# Design review: a nanobody against acyl-CoA thioesterase

The target is an acyl-CoA thioesterase from Alphaproteobacteria.

Target sequence: MNAPLISQRPRAGCFSTPIFPAQANHYGTLFAGEALSLMSRAAVLAAAEHAAGDVVMAACSGITFKAPVRVGDVLHLSARVVRSGRASLTVHVEGCAGALGRQETSPVLDGLFQMVAVDADGRPRPISLKGSSHREVA

Starting nanobody, numbered sequentially along the chain: EVQLVESGGGLVQAGGSLGLSCSASGLIFSDQIMGWYRQAPGKQREFVARIGPLGQTFYADTVKGRFTISRDNAKNTVYLQMNSLKPEDTAVYYCSSVNLDLDEYWGQGTLVTVSS

The predicted pose of the binder on its target:
């Protein structure tokens, strides 16, 4: 496989992290609040890349914890902008997890995040579909 | 119909405090980015503070540390607590609202006078 794989960039909001004891309860299960924090980070990264600038979160909905995530698992998060308005974005975040060093993973997290593109003063701004003259959109 | 109604303006001595409120109707308040602007006599309207739907706050440098914006979504109300007031803070203060479609609404304003 040549140039297409090298020329493609991973989407912002797609990352993997091991789960450490500080993120888990005494049963070794990832706290729901920690899971939401990680999903929110994925959503912000995807939205900020799409909007080419700062974003704020307005809401989240449909948050599902499909299965426990345990200390020693690797959590793989994937965020994708699924709807875009003038200043608003809906980001779908999925998570899957599996034991460290194993290839098998299963779905563990799902949710929708409503984001708003803003300027430095927090004012909603239009999302440009152009870069400096043309901007890439996801 | 969208209405933004400011209250709480008045006369206060320098160094004092004053709280403004803005009641909103005719809109889905939880979706709004709410803000305060001010206009001193003979000057252009300037940004003071803004608060996002989940309580994210933004301030003009001239008011940072002295003013606090907050919101109560149950009451459809945004607040501006103004402390350590200076004569330079004398202005008409306007409430603003911007929705996710970039529709923008303004109140009629409330006068704040800070005497030396």
């Amino acid at each position: 496989m040549n140039a297409p794989l090298i020329s493609q960039r991973p989407r912002a909001g797609c990352f993997s992290t091991p789960i450490f004891p500080a993120q888990a309860n005494h049963y070794g299960t990832l706290f729901a609040g920690e899971a939401l924090s990680l999903m929110s980070r994925a959503a912000v990264l995807a939205a900020a890349e799409h909007a080419a600038g700062d974003v704020v979160m307005a809401a989240c909905s449909g948050i599902t914890f499909k299965a426990p995530v345990r200390v020693g698992d690797v959590l793989h998060l994937s965020a994708r902008v699924v709807r875009s308005g003038r200043a608003s974005l809906t980001v779908h975040v999925e998570g899957c997890a599996g034991a460290l060093g194993r290839q098998e993973t299963s779905p563990v997290l799902d949710g929708l995040f409503q984001m708003v593109a803003v300027d430095a003063d927090g004012r909603p701004r239009p999302i440009s579909l152009k870069g400096s003259s043309h901007r890439e959109v996801a | 119909e969208v209405q933004l109604v400011e209250s709480g303006g008045g006369l206060v001595q320098a160094g004092g405090s004053l709280g403004l409120s803005c009641s909103a109707s005719g809109l889905i308040f939880s979706d709004q980015i709410m803000g305060w602007y001010r206009q001193a006599p003979g000057k252009q309207r300037e940004f003071v503070a803004r608060i996002g739907p989940l309580g994210q706050t933004f301030y003009a440098d001239t008011v940072k540390g002295r003013f606090t914006i907050s919101r109560d979504n149950a009451k459809n109300t945004v607040y501006l607590q103004m402390n350590s007031l200076k004569p330079e803070d004398t202005a008409v203060y306007y409430c603003s609202s911007v929705n996710l479609d970039l529709d923008e609404y303004w109140g009629q304003g409330t006068l704040v006078t800070v005497s030396s």

Every structure and effect described here is a computed prediction, and none has been confirmed by experiment.

## Step 1: Val98→Ile

Compared with the starting design, the Val98→Ile variant is predicted to bind tighter. This CDR3 residue rests against target Pro124 both before and after the swap. Isoleucine keeps valine's branched, nonpolar character and adds one carbon, which probably fills the space beside the proline ring more completely. The swap is carried forward.

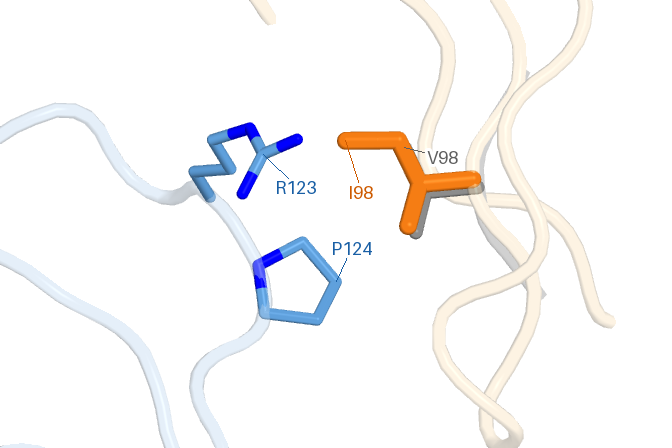
Val98→Ile beside target Arg123 and Pro124, with the old side chain in gray, the new one in orange and target residues in blue. Here and below, any dashes link polar atoms that lie close in one sampled model; the text goes by what most predictions agree on, which may be fewer bonds.

## Step 2: Leu102→Val

On this prediction, Leu102→Val would make binding much weaker. In CDR3, Leu102 spans two target loops, touching Arg86 and Ala87 on one and Pro124 and Pro126 on the other. With valine, the nanobody cannot be placed reliably on the target, perhaps because the shorter side chain cannot bridge both loops. Leu102 stays.

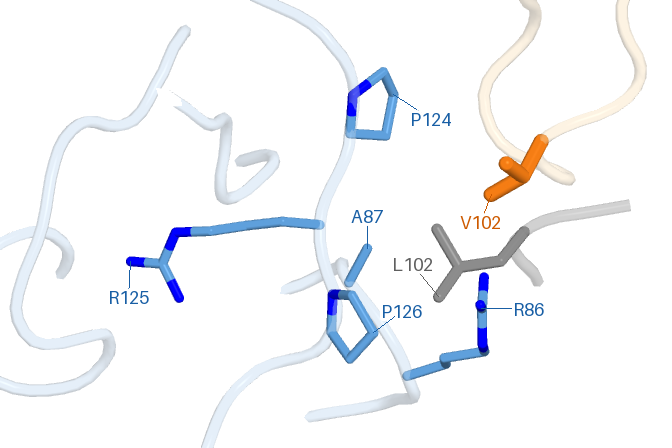
Leu102→Val with target Arg86, Ala87, Pro124, Arg125 and Pro126.

## Step 3: Asn99→Val

The model suggests that Asn99→Val leaves affinity far lower than that of the best design so far. Asn99, in CDR3, only grazes target Pro124, yet the valine variant has no dependable bound structure. So slight a contact does not explain the loss, and the swap is dropped.

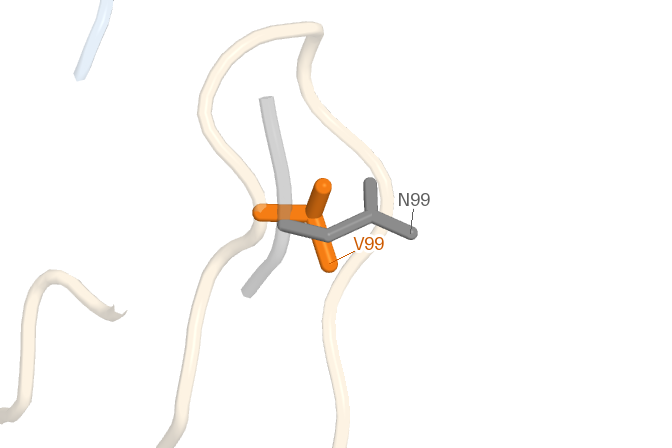
Asn99→Val, with no target residue near enough to draw.

## Step 4: Asn99→Pro

In the computed comparison, Asn99→Pro appears to compromise binding severely. Again a residue at the margin of the interface is replaced, and again no convincing complex emerges. Proline restricts the backbone and removes its amide hydrogen, so it may distort CDR3. Asn99 is retained.

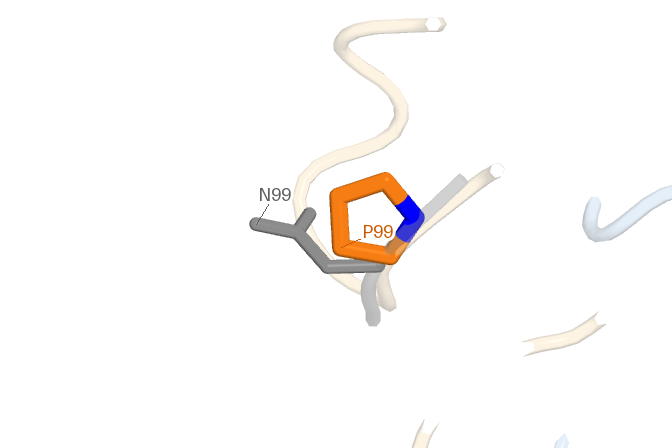
Asn99→Pro, with no target residue within drawing range.

## Step 5: Arg50→Pro

Against the best design so far, the Arg50→Pro variant is expected to bind much more weakly. Arg50, in CDR2, hydrogen-bonds to the backbone of target Asp121 and lies along Gly122 and Arg123, close to the latter's positive charge. Proline removes that possible repulsion, but the binding geometry becomes uncertain. Losing the hydrogen-bond donor is a plausible cause, and backbone strain may add to it. The swap is discarded.

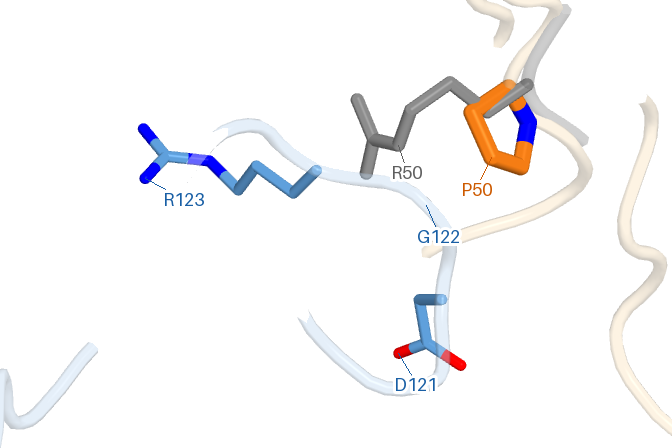
Arg50→Pro laid onto the earlier design's pose, with target Asp121, Gly122 and Arg123.

## Step 6: Gln56→Val

As modelled, Gln56→Val would weaken binding. The binder's Gln56, in CDR2, leans on target Val56 and hydrogen-bonds to the backbone of target Met57. Its replacement makes no lasting contact with the target. Valine is shorter and has no side-chain amide, so it likely lacks both the reach and the chemistry to engage this strand. Gln56 stays.

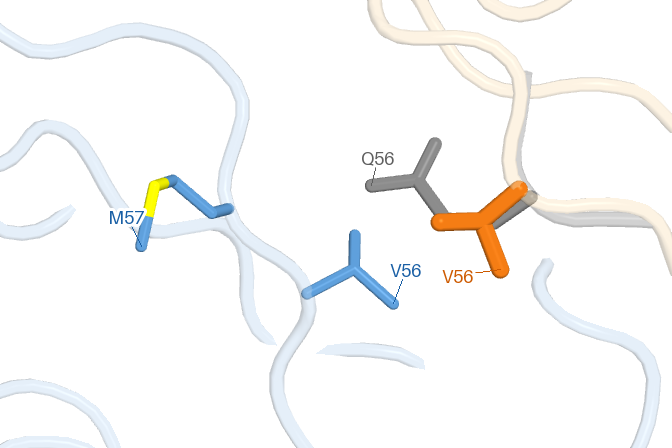
The binder's Gln56→Val swap beside target Val56 and Met57.

## Step 7: Arg50→Leu

The model puts the affinity of Arg50→Leu far below that of the best design so far. The arginine's contacts with target Asp121, Gly122 and Arg123 give way to a complex with no trustworthy arrangement. Leucine is easier on a backbone than proline and keeps some bulk, which suggests that the missing arginine side chain is itself the problem. Arg50 is kept.

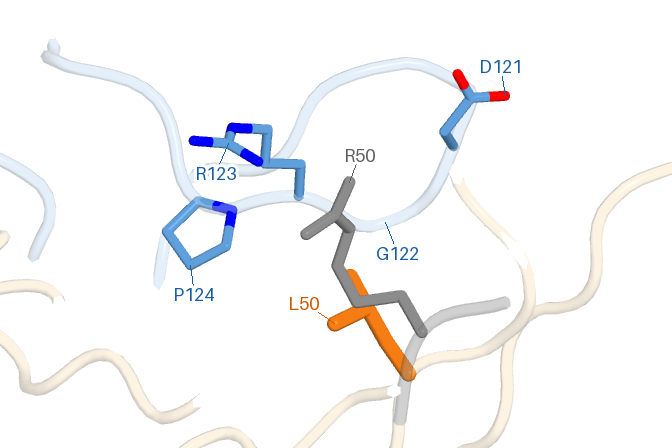
Arg50→Leu with target Asp121, Gly122, Arg123 and Pro124.

## Step 8: Arg50→Val

By the same calculation, Arg50→Val appears to impair binding heavily. The nanobody again lacks a well-defined position on the target. Like proline and leucine, valine has no side-chain donor for the backbone of target Asp121. The long polar arginine seems worth more than any cost of sitting near target Arg123, and it remains.

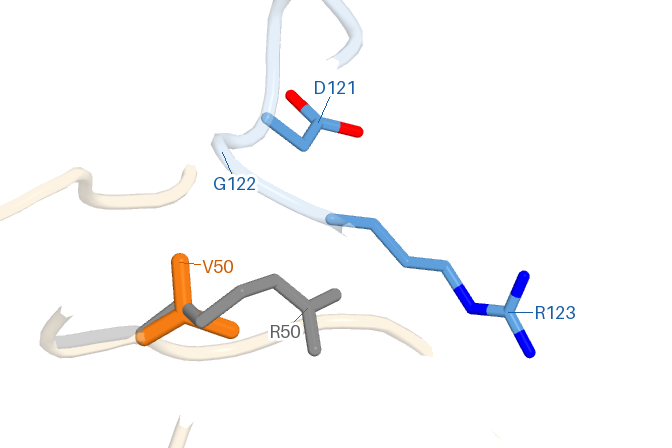
Arg50→Val laid onto the earlier design's pose, next to target Asp121, Gly122 and Arg123.

## Step 9: Leu100→Ser

Set against the best design so far, the Leu100→Ser variant is predicted to bind tighter. Leu100, in CDR3, touches target Ser88 and Val116. Serine keeps both contacts and adds a hydrogen bond between its own backbone and that of target Ala87. Nearby, binder Asp101 loses its backbone hydrogen bond to target Arg86, and binder Leu102 loses contact with target Ala87.

Because the new bond uses main-chain atoms, the gain probably reflects how the loop settles more than the serine hydroxyl. Ser100 joins Ile98 in the best design so far.

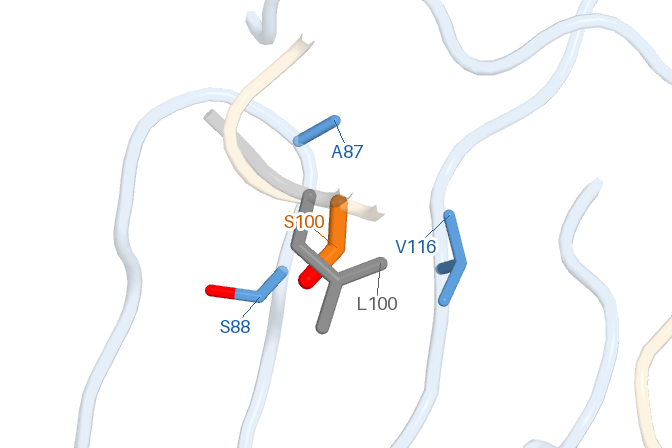
Leu100→Ser with target Ala87, Ser88 and Val116.

## Step 10: Ser100→Phe

On this prediction, Ser100→Phe would make little difference to binding. Phenylalanine preserves the backbone bond with target Ala87 and the contact with Val116, while trading target Ser88 for Ala58. Binder Asp101 also regains its bond to target Arg86. Since a large ring is tolerated, small size alone is unlikely to explain serine's advantage over leucine. Ser100 stays.

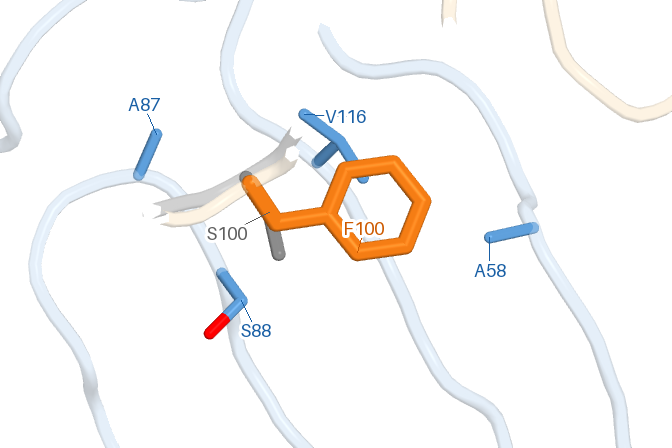
Ser100→Phe with target Ala58, Ala87, Ser88 and Val116.

## Step 11: Asn99→Asp

The model suggests that Asn99→Asp leaves affinity lower than before. Either residue merely brushes target Pro124. Elsewhere, binder Ser100 gains packing against target Ala87 and binder Asp101 recovers its bond to target Arg86, so the contacts do not account for the decline. Aspartate resembles asparagine in shape but is charged, and the neutral amide may better support the conformation of CDR3. The swap is dropped.

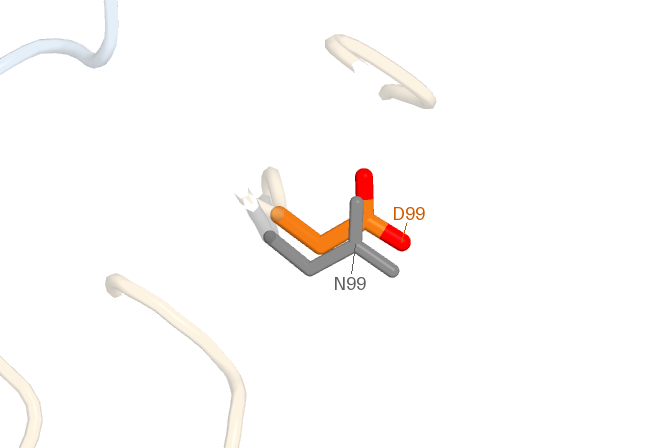
Asn99→Asp, with no target residue close enough to show.

## Step 12: Ile33→Phe

In the prediction, Ile33→Phe appears to boost binding. In the best design so far, this CDR1 isoleucine meets target Val116 and Pro124. Phenylalanine holds both and extends to target Val56 and Val118, while the backbone bond from binder Asp101 to target Arg86 returns. Three valines and a proline make a nonpolar patch, which a broad aromatic ring probably covers more fully. Phe33 is carried forward with Ile98 and Ser100.

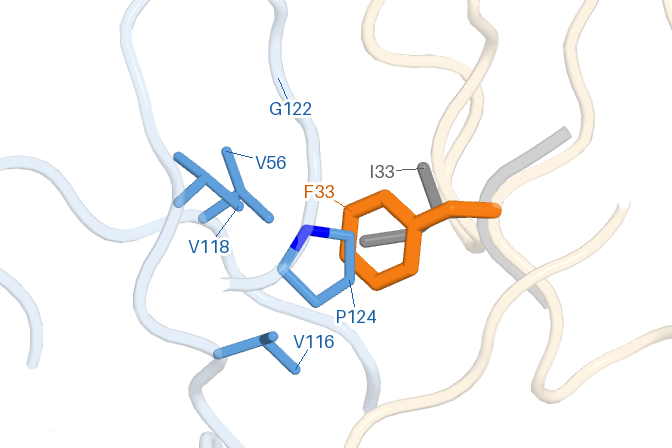
Ile33→Phe with target Val56, Val116, Val118, Gly122 and Pro124.

## Step 13: Phe33→Tyr

Relative to the best design so far, the Phe33→Tyr variant is computed to bind more weakly. Tyrosine still touches target Val56, Val116 and Pro124 but loses Val118. Binder Pro53, Gln56 and Ser100 also lose their packing against target Ala58, Val56 and Ser88, respectively. The added hydroxyl may fit poorly on the nonpolar patch and nudge the nanobody out of position. Phe33 is retained.

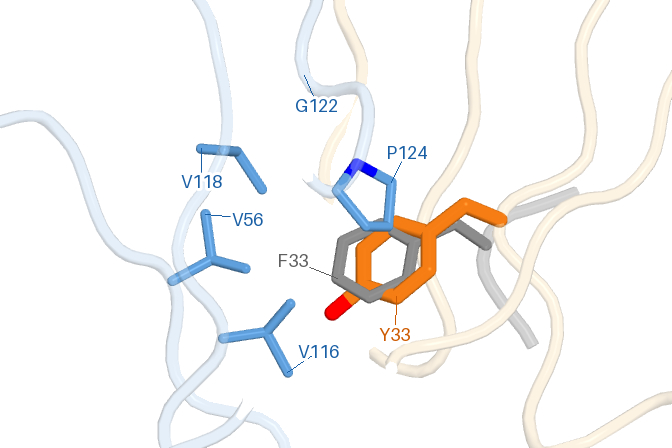
Phe33→Tyr beside target Val56, Val116, Val118, Gly122 and Pro124.

## Step 14: Phe33→Thr

As modelled, Phe33→Thr would make binding far weaker. Threonine keeps only target Pro124 and gives up all three valines, and new packing between binder Ser100 and target Ala87 does not compensate. A small, partly polar side chain likely leaves much of the patch uncovered. The swap is discarded.

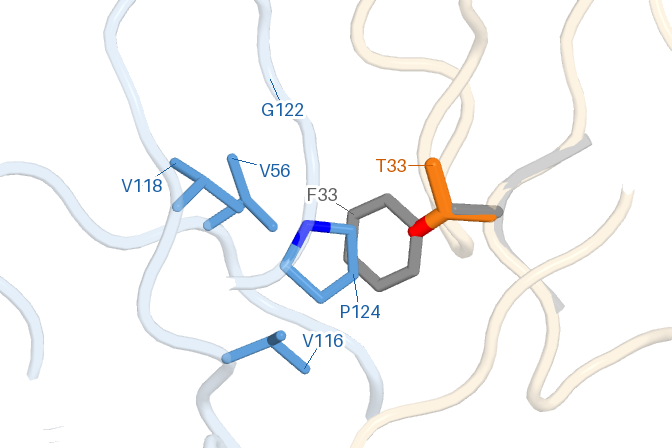
Phe33→Thr with target Val56, Val116, Val118, Gly122 and Pro124.

## Step 15: Asp31→Gly

The model suggests that Asp31→Gly leaves affinity about where it was. Neither residue at this CDR1 position makes a consistent contact with the target, which fits the lack of response to removing a charged side chain. Asp31 stays.

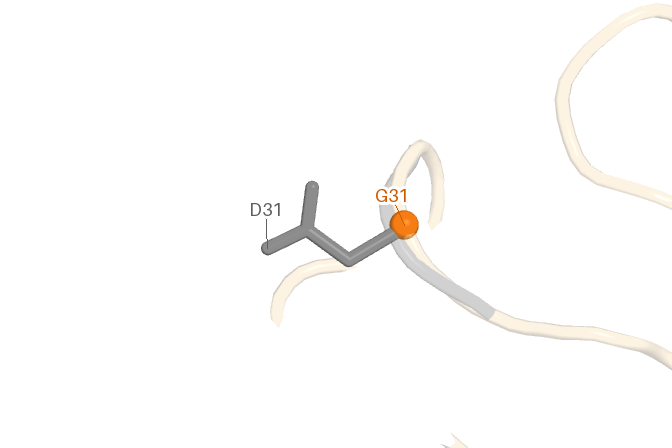
Asp31→Gly, with no target residue near enough to draw.

## Step 16: Ser100→Ala

In the computed comparison, Ser100→Ala appears roughly neutral. Alanine keeps the backbone bond with target Ala87 and the contacts with Ser88 and Val116, so the serine hydroxyl seems dispensable. Serine, phenylalanine and alanine all form this bond and fare alike, although the contacts do not reveal why leucine misses it. Ser100 is kept.

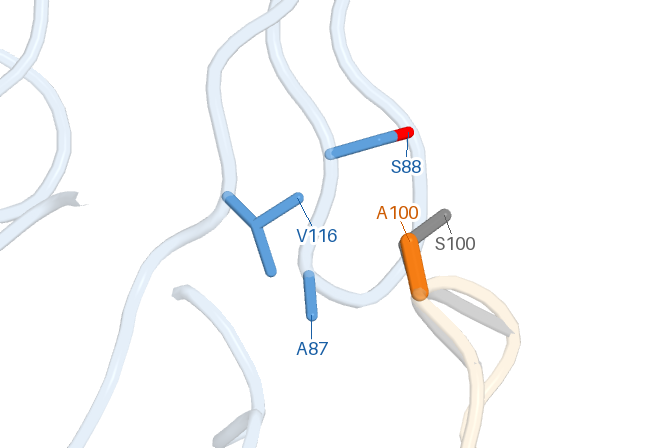
Ser100→Ala with target Ala87, Ser88 and Val116.

## Ile33→Phe + Val98→Ile + Leu100→Ser

The best design overall carries these three swaps. It is predicted to bind far better than the starting nanobody, and its interface is modelled with confidence.

Final sequence: EVQLVESGGGLVQAGGSLGLSCSASGLIFSDQFMGWYRQAPGKQREFVARIGPLGQTFYADTVKGRFTISRDNAKNTVYLQMNSLKPEDTAVYYCSSINSDLDEYWGQGTLVTVSS

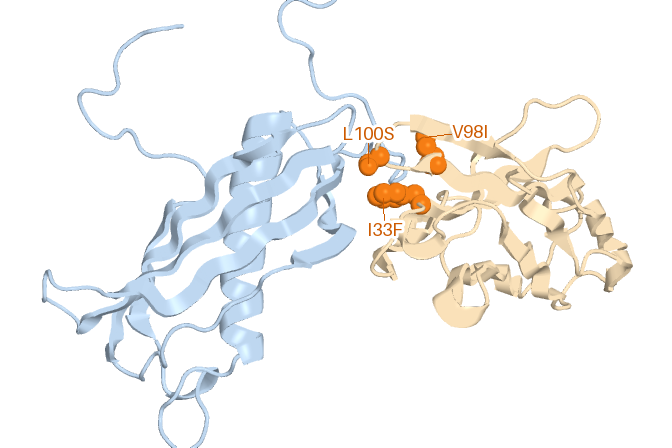
The whole final complex, with the target in pale blue, the binder in pale orange and the side chains changed by Ile33→Phe + Val98→Ile + Leu100→Ser as orange spheres.

## What this target wants from a binder

The predictions favor nonpolar coverage around target Pro124. Binder position 33 does best with phenylalanine, which also reaches target Val56, Val116 and Val118. Binder position 98 prefers isoleucine to valine, and position 102 appears to need leucine's reach between the target loops bearing Arg86 and Pro124.

They also favor hydrogen bonds to the target's backbone. The binder's long polar Arg50 and Gln56 supply these to target Asp121 and Met57, respectively. Binder position 100 bonds to target Ala87 through its main chain, with serine, alanine or phenylalanine serving about equally. Binder Phe47, Pro53, Leu54 and Phe58 add packing, and Glu104 forms a salt bridge with target Arg123, but no swap tests their importance.

In the binder, the predictions argue against nonpolar replacements for Arg50, valine at 56 or 102, tyrosine or threonine at 33, and a return to leucine at 100. They also favor leaving Asn99 alone: it has almost no contact with the target, yet every replacement tried lowers predicted binding.